User: The target is an iron-sulfur cluster biosynthesis family protein from Anoxybacillus.
Target sequence: MIITNEAKEALKEILKEYGKTGIRFSAADNTPVALSLDAPEATDRVEIINGIQVAMDEQALVLLEQVTLDVEETEEGLQLVLVGG
Starting antibody Fv, numbered sequentially along each chain: VH: QVQLQESGPGLVKPSETLSLTCTVSGFSIRGHYWSWIRQPPGKGLEWIGYIHSDGSTNFHSPLKSRVTISVDTSKNQFSLKLSSVTAADTAVYYCAKIGFIEYIGGPPSGYFEYWGQGTLVTVSS VL: DIQMTQSPSSLSASVGDRVTITCRASENIGRTLAWYQQKQGKAPKLLLYAVDRLADGVPSRFSGSGSGTDYTLTISSLQPEDFATYFCQHAYYYTFTFGQGTKLEIK

The predicted pose of the binder on its target:
């Protein structure tokens, strides 16, 4: 997984606002993976990616191998986006 | 340069199994979704199914009972087998790479980013 | 399964015209829509994804809009190389269906 510099800066502001130290990805039913600010679970792989602490469950680790976390400016503000391919 | 290339027999007899391989070059197959699509001559496009490099699959519901898609990451290849073919299975077969974009909290938007050139498979006696 | 219906099935236009092709899904697809161009004897080429995002190397005269069930491809000023068949495609939860195609011909 790659985190862009733009996404890193957006994540730093989010983590500061909510008093959290990192992000967590887990497998979900309605999307390949879900992003949360939850603490790592015991079985997660935890990595520092572009200065961001990232926890991934077993399925998310595989699904995110070639995925980029980016940020995009929309009419409603900055939104986090996953880009594969 | 990402390139996809279909290979396999161009002629298959009715009731037999159509078998194709897609070779990916200039790009690793790992961590991505890969698809087969077909187009009967003079007609529209029909999605057949996909495979992720982890082996997970999904198929077009009407074809599901006859379709197998597999991946060989060591060869950077994925393949299609379509069993019990009839004349209705005559088509140009494409392999493609699936790209996606997902805004966090929304559904993923998948698309066929790169296509092979296609190979005609004719089902005939 | 979600059905995708394109309108019109065929269209004649002149170089320089503004062209609009529509795509209707049988249910809400949440902006999971892509457009492809296919010239005779060639593989389809991605034009737009996620409704309104241009693929790499696609001219800015191509644009997309829509939401819910109704989506539109627009070519703002038709060029000679734009005569082709156009397909829409949805990707709701990694199930894919194409529209039947719209043939764009020179007038």
């Amino acid at each position: 997984m790659i985190i862009t510099n733009e996404a890193k800066e957006a994540l730093k502001e989010i983590l500061k606002e909510y008093g959290k130290t990192g992000i967590r990805f887990s497998a979900a039913d309605n999307t390949p993976v879900a992003l949360s600010l939850d603490a790592p679970e015991a079985t997660d792989r935890v990595e520092i990616i572009n200065g961001i602490q990232v926890a991934m469950d077993e399925q998310a680790l595989v699904l995110l191998e070639q995925v980029t976390l980016d940020v995009e400016e929309t009419e409603e503000g900055l939104q986090l986006v996953l880009v594969g391919g | 340069q990402v390139q996809l290339q279909e290979s396999g027999p161009g002629l298959v007899k009715p009731s037999e199994t159509l078998s194709l391989t897609c070779t990916v070059s200039g790009f690793s197959i790992r961590g991505h979704y890969w698809s087969w699509i077909r187009q009967p001559p003079g007609k529209g496009l029909e999605w057949i199914g996909y495979i992720h490099s982890d082996g997970s699959t999904n198929f077009h519901s009407p074809l599901k009972s006859r379709v197998t898609i597999s991946v060989d990451t060591s060869k950077n290849q994925f393949s299609l087998k379509l069993s019990s073919v009839t004349a209705a299975d005559t088509a140009v077969y494409y392999c493609a790479k699936i790209g996606f974009i997902e805004y966090i909290g929304g559904p993923p938007s998948g698309y066929f980013e790169y296509w092979g050139q296609g190979t005609l498979v004719t089902v005939s006696s | 399964d979600i059905q995708m219906t394109q309108s019109p099935s065929s269209l004649s236009a002149s170089v320089g015209d503004r062209v609009t092709i529509t795509c209707r899904a049988s249910e809400n697809i949440g902006r999971t829509l892509a457009w492809y161009q296919q010239k005779q004897g060639k593989a389809p080429k991605l034009l737009l994804y996620a409704v309104d995002r241009l693929a790499d190397g696609v001219p800015s005269r191509f644009s997309g809009s829509g939401s819910g069930t109704d989506y539109t491809l627009t070519i703002s000023s038709l060029q000679p190389e734009d005569f082709a068949t156009y397909f829409c495609q949805h990707a709701y939860y990694y199930t894919f269906t194409f529209g039947q195609g719209t043939k764009l011909e020179i007038k």

Advisor: Every structure and binding effect here is computed from a modelled interface, not measured.

User: What do heavy E102→W and light Y93→W do to the starting design?

Advisor: The pair is predicted to improve binding and becomes the baseline. In CDR-H3, heavy E102 hydrogen-bonds to target T31. Tryptophan gives that up but covers target T31, P32, V33 and L82, keeping the backbone hydrogen bond to L82. A broad ring plausibly suits this mostly nonpolar patch better than a charge. Light W93 only grazes target N30, though neither change is tested alone.

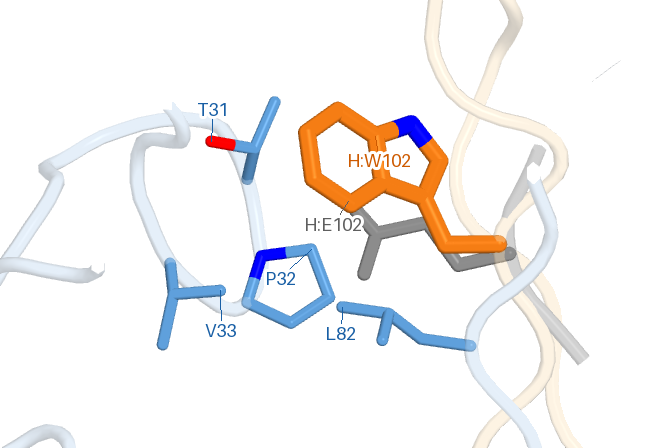
Heavy E102→W beside target T31, P32, V33 and L82, with the old side chain gray, the new one orange and target residues blue. These views use one predicted model apiece and draw its polar contacts as dashes; the text counts only contacts that most of the models share.

User: What about heavy W102→L with light R31→N?

Advisor: This is expected to be a much weaker binder. Leucine still reaches target P32 and L82 but misses T31 and V33, and neighboring heavy F100 loses P32 and L82. Light 31 has no stable contact either way, so the smaller side chain at heavy 102 is the likelier cause.

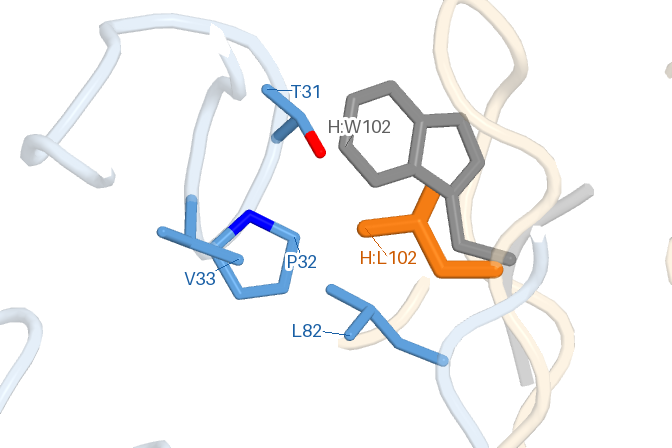
Heavy W102→L with target T31, P32, V33 and L82.

User: And heavy F100→N with light R31→A?

Advisor: They are predicted to be strongly deleterious. Heavy F100 lies against target P32, V67, L82 and G84, whereas asparagine keeps only the backbone hydrogen bond to G84. A small polar group probably cannot cover this hydrophobic surface. Light 31 stays off the target.

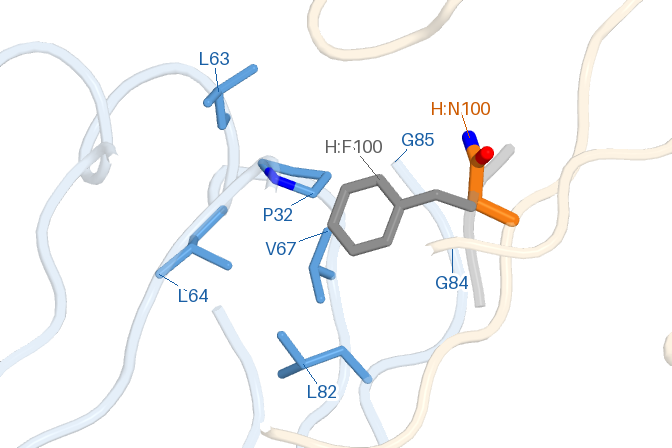
Heavy F100→N with target P32, V67, L82 and G84.

User: How do heavy I98→L and Y111→Q fare?

Advisor: They give a far poorer predicted binder, with no reliable placement on the target. In the baseline, heavy I98 only brushes target G85, and heavy Y111 brushes V83 and G84. Such faint contacts don't explain the result; these residues may support the shape of CDR-H3.

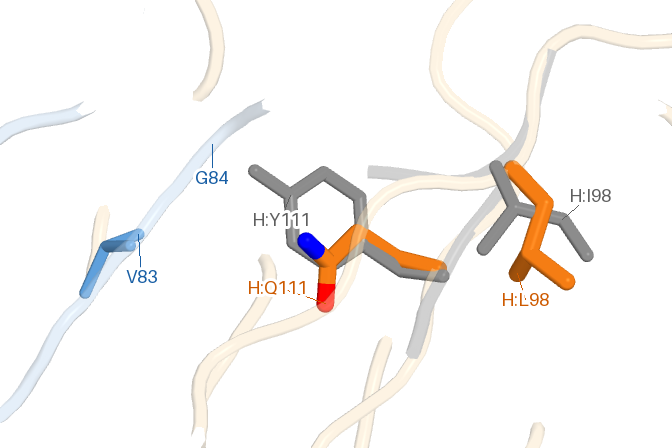
Heavy I98→L and Y111→Q, laid onto the earlier pose, near target V83 and G84.

User: What happens with light Y49→F and R53→L?

Advisor: This step is predicted to impair binding severely. Light 49, in the framework, makes no lasting contact, and light 53 in CDR-L2 only skims target E72 before and after. However, leucine removes a positive charge near that acid, which may matter. Heavy Y103 also loses its hydrogen bond to E72, and heavy F100 leaves target P32.

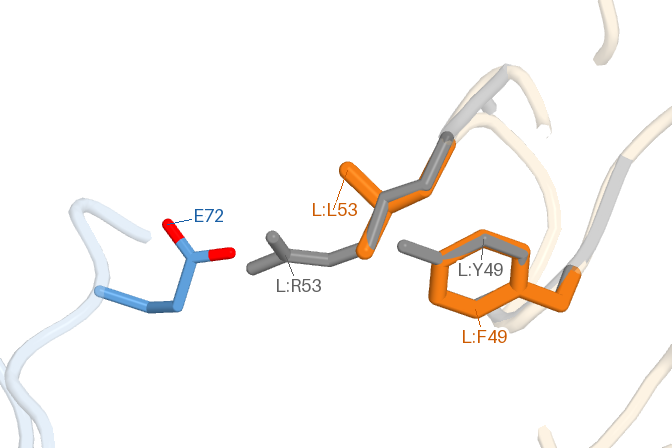
Light R53→L and Y49→F near target E72, with the old binder laid onto the new pose.

User: What of heavy Y103→Q with light Y94→V?

Advisor: The combination is predicted to be highly damaging, and the model cannot dock it with confidence. Heavy Y103 rests on target E72 and V81 and hydrogen-bonds to E72. Glutamine can form hydrogen bonds too, but lacks the flat ring. Light Y94 has no persistent contact in the baseline, which points toward heavy 103.

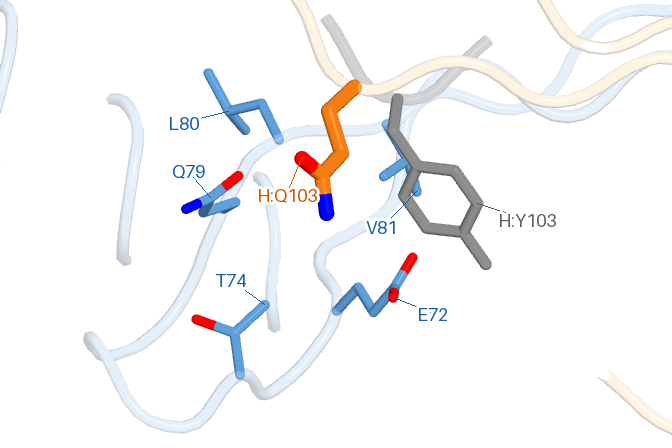
Heavy Y103→Q with target E72, Q79 and V81.

User: Suppose the changes are light Y49→I and R53→N?

Advisor: The variant is expected to be a far weaker binder. Light 49 remains off the target, light 53 still just grazes E72, and heavy F100 again loses target P32. The contacts explain little, but polar asparagine, like leucine, leaves no positive charge to complement E72.

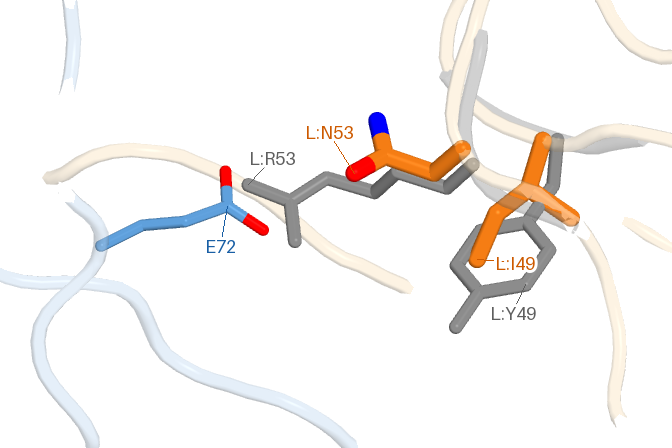
Light R53→N and Y49→I near target E72, with the old binder laid onto the new pose.

User: And heavy Y103→N with Y111→D?

Advisor: These are predicted to be severely deleterious, leaving the binding geometry uncertain. Asparagine is probably too short to span target V81 and E72 as tyrosine does. Aspartate also replaces a ring at the rim of the interface with a charge, so either change could contribute.

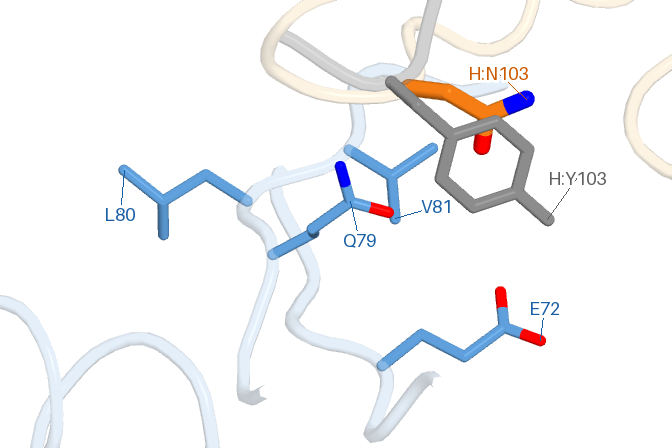
Heavy Y103→N, laid onto the earlier pose, with target E72, Q79 and V81.

User: How about heavy R30→L with Y103→H?

Advisor: This is a much poorer predicted binder, without a dependable pose. Heavy R30, in CDR-H1, only brushes target V62 in the baseline. Histidine keeps a ring at heavy 103, but a smaller, more polar one that may not reach target E72 while covering V81.

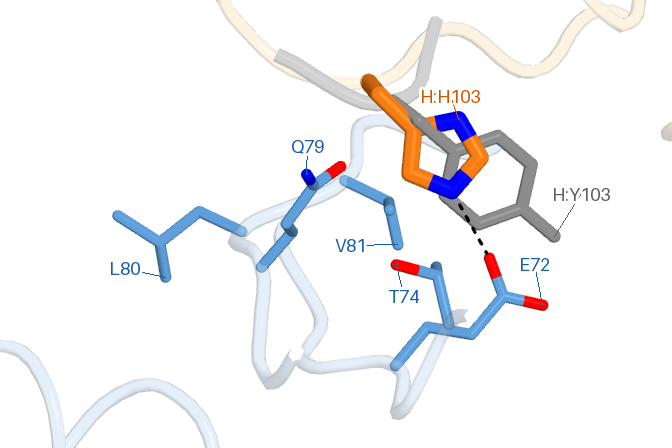
Heavy Y103→H with target E72, Q79 and V81.

User: What do heavy G99→Q and Y103→M do?

Advisor: They are predicted to impair binding greatly, and no trustworthy complex emerges. Methionine is hydrophobic but cannot replace tyrosine's hydrogen bond to target E72. Heavy G99 sits at the edge of target G84, where adding a side chain could also strain the loop.

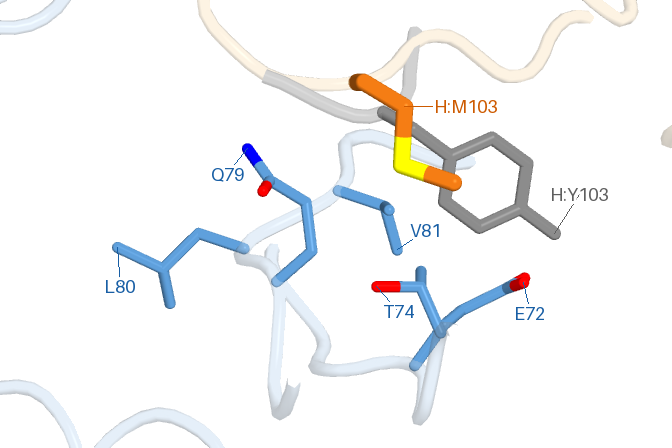
Heavy Y103→M with target E72, Q79 and V81.

User: What about light R31→Y with R53→K?

Advisor: This step is predicted to be advantageous, and both changes enter the baseline. Lysine forms a salt bridge with target E72, which arginine only skims in the preceding baseline. That fits a preference for positive charge here. Light Y31 makes no stable contact, so its share is unclear.

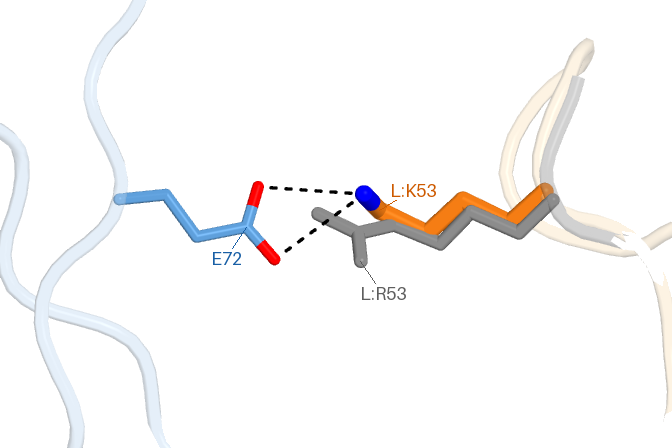
Light R53→K and target E72, with the old binder laid onto the new pose.

User: And heavy H32→S with F100→Y?

Advisor: The result is expected to be a stronger binder and becomes the baseline. Tyrosine keeps phenylalanine's contacts with target P32, L82 and G84, including the backbone hydrogen bond. Serine merely grazes target Q66, where histidine sits snugly, and heavy F27 takes up that contact. Heavy P108 gains target T31 and light W93 gains P32, while heavy D54 loses V62. The benefit may come from this wider resettling.

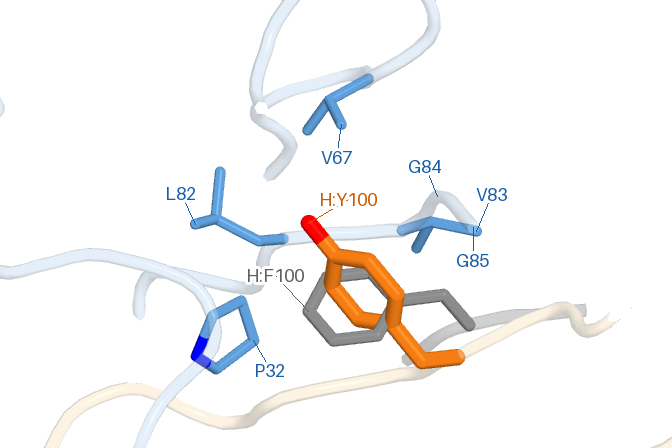
Heavy F100→Y with target P32, L82 and G84.

User: How does heavy W102→L fare alongside light W93→Y?

Advisor: The pair is predicted to be very damaging. Both tryptophans lie against target T31 and P32. Leucine holds only target L82, and tyrosine just brushes N30. Heavy Y100 also loses P32 and L82, so shrinking both side chains seems to uncover the target's T31–V33 loop.

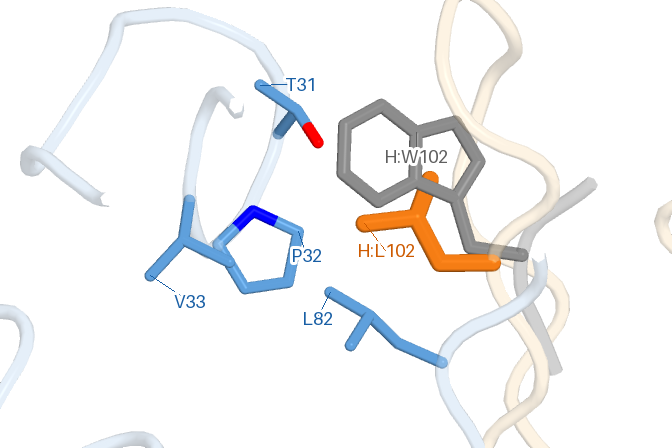
Heavy W102→L with target T31, P32, V33 and L82.

User: What if heavy Y100→F accompanies light W93→Y?

Advisor: That is a poorer predicted binder. Phenylalanine keeps tyrosine's contacts and adds target V67, but light 93 shifts from target T31 and P32 to N30. Losing that coverage is a plausible cause, although the missing hydroxyl at heavy 100 could count too.

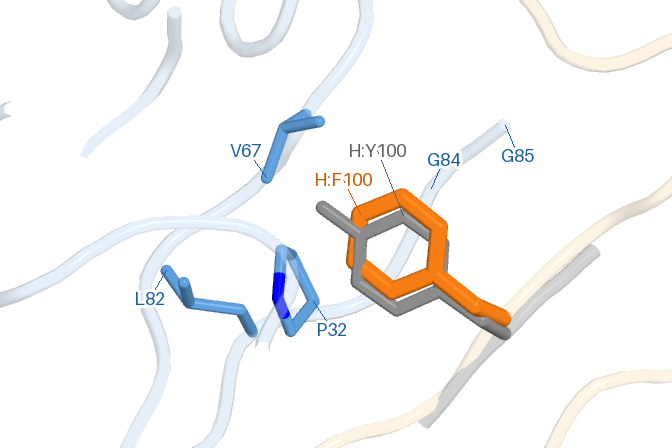
Heavy Y100→F with target P32, V67, L82 and G84.

User: And heavy Y100→V with Y111→T?

Advisor: These are predicted to be strongly deleterious. Valine stays on target G84 with its backbone hydrogen bond but no longer reaches P32 or L82, and heavy W102 also loses P32. Hydrophobicity without size appears insufficient. Heavy 111 has no steady contact either way, though an indirect effect is possible.

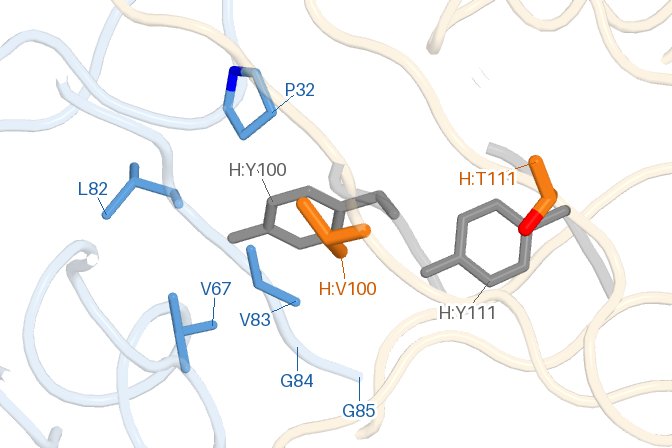
Heavy Y100→V and Y111→T with target P32, L82, V83 and G84.

User: What do heavy Y100→L and W102→M do?

Advisor: They are predicted to impair binding. Both backbone hydrogen bonds survive, but leucine loses tyrosine's packing and methionine packs only against target V33. Heavy Y33 gains target L63 and heavy I104 gains L82, apparently too little to replace two rings.

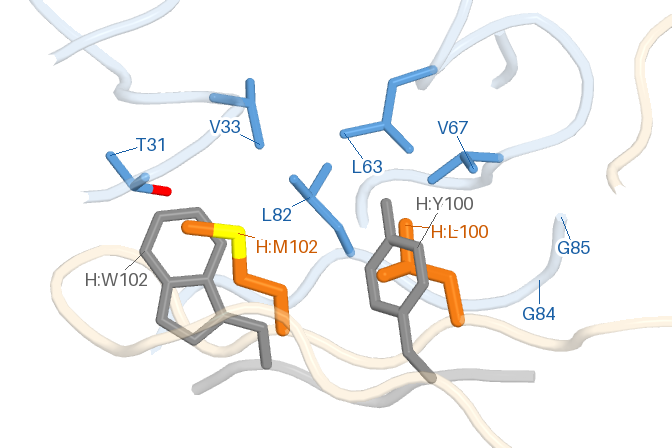
Heavy W102→M and Y100→L with target T31, V33, L82 and G84.

User: How about heavy Y100→F with W102→L?

Advisor: This is expected to be a weaker binder. Phenylalanine trades target L82 for L63 and V67, while leucine keeps L82 but gives up T31, P32 and V33. As in the other leucine variants, heavy 102 seems too small for its patch.

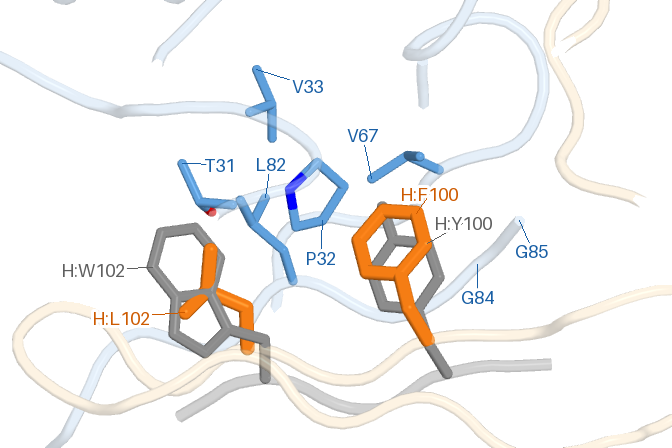
Heavy Y100→F and W102→L with target T31, P32, V33, V67 and L82.

User: And heavy Y100→F with W102→Y?

Advisor: The step is predicted to be deleterious. Phenylalanine adds target V67, and tyrosine at heavy 102 retains T31, P32 and L82 but misses V33. Tryptophan's larger ring may fit better, though the two changes cannot be separated.

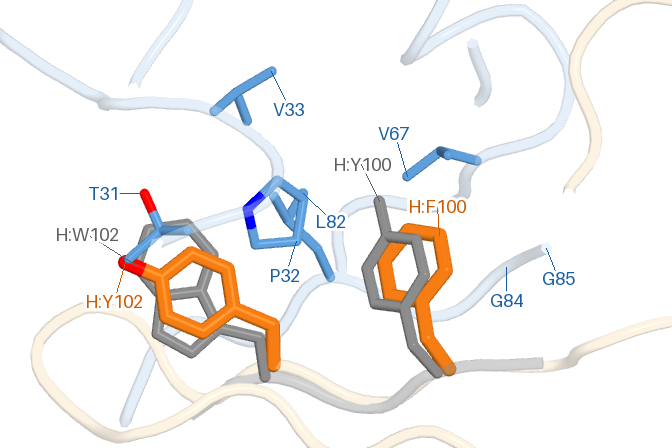
Heavy Y100→F and W102→Y with target T31, P32, V33, V67 and L82.

User: Which design comes out best, and what does this target want?

Advisor: The baseline carrying heavy H32→S, F100→Y and E102→W with light R31→Y, R53→K and Y93→W is expected to be a much stronger binder than the start, and its interface is modelled with confidence.
Its sequence is: VH: QVQLQESGPGLVKPSETLSLTCTVSGFSIRGSYWSWIRQPPGKGLEWIGYIHSDGSTNFHSPLKSRVTISVDTSKNQFSLKLSSVTAADTAVYYCAKIGYIWYIGGPPSGYFEYWGQGTLVTVSS VL: DIQMTQSPSSLSASVGDRVTITCRASENIGYTLAWYQQKQGKAPKLLLYAVDKLADGVPSRFSGSGSGTDYTLTISSLQPEDFATYFCQHAYWYTFTFGQGTKLEIK

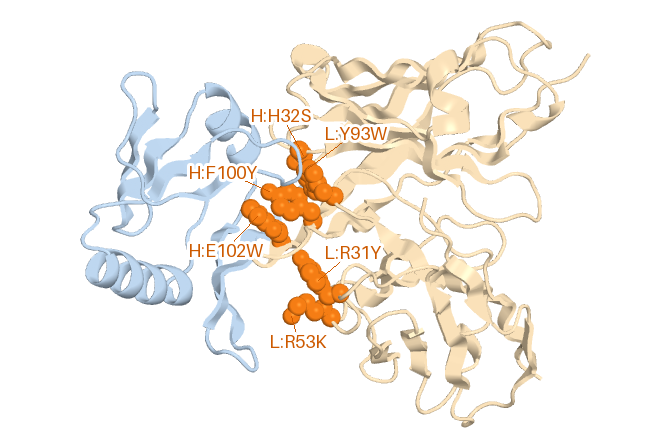
The final complex, with the target pale blue, the binder pale orange and side chains that differ from the start as orange spheres.

The predictions favor a CDR-H3 whose backbone pairs with the target's strand, with heavy 100, 102 and 104 hydrogen-bonding to target G84, L82 and L80. They favor large aromatics around target T31, P32 and L82: tyrosine, or perhaps phenylalanine, at heavy 100, and tryptophan at heavy 102 and light 93. Heavy I101 and I104, never varied, add hydrophobic contact along the strand. Target E72 appears best served by tyrosine at heavy 103 and a positive charge, preferably lysine, at light 53. At the periphery, heavy R30 forms a salt bridge with target E65, heavy F27 meets Q66, and heavy H52 covers V62 and L63.

The predictions disfavor smaller or nonaromatic side chains at heavy 100 and 102, replacing heavy Y103, and neutralizing light 53. Variants altering heavy Y111 or light Y49 also fare poorly despite little direct contact. Because every step combines two changes, these preferences for single positions remain inferences.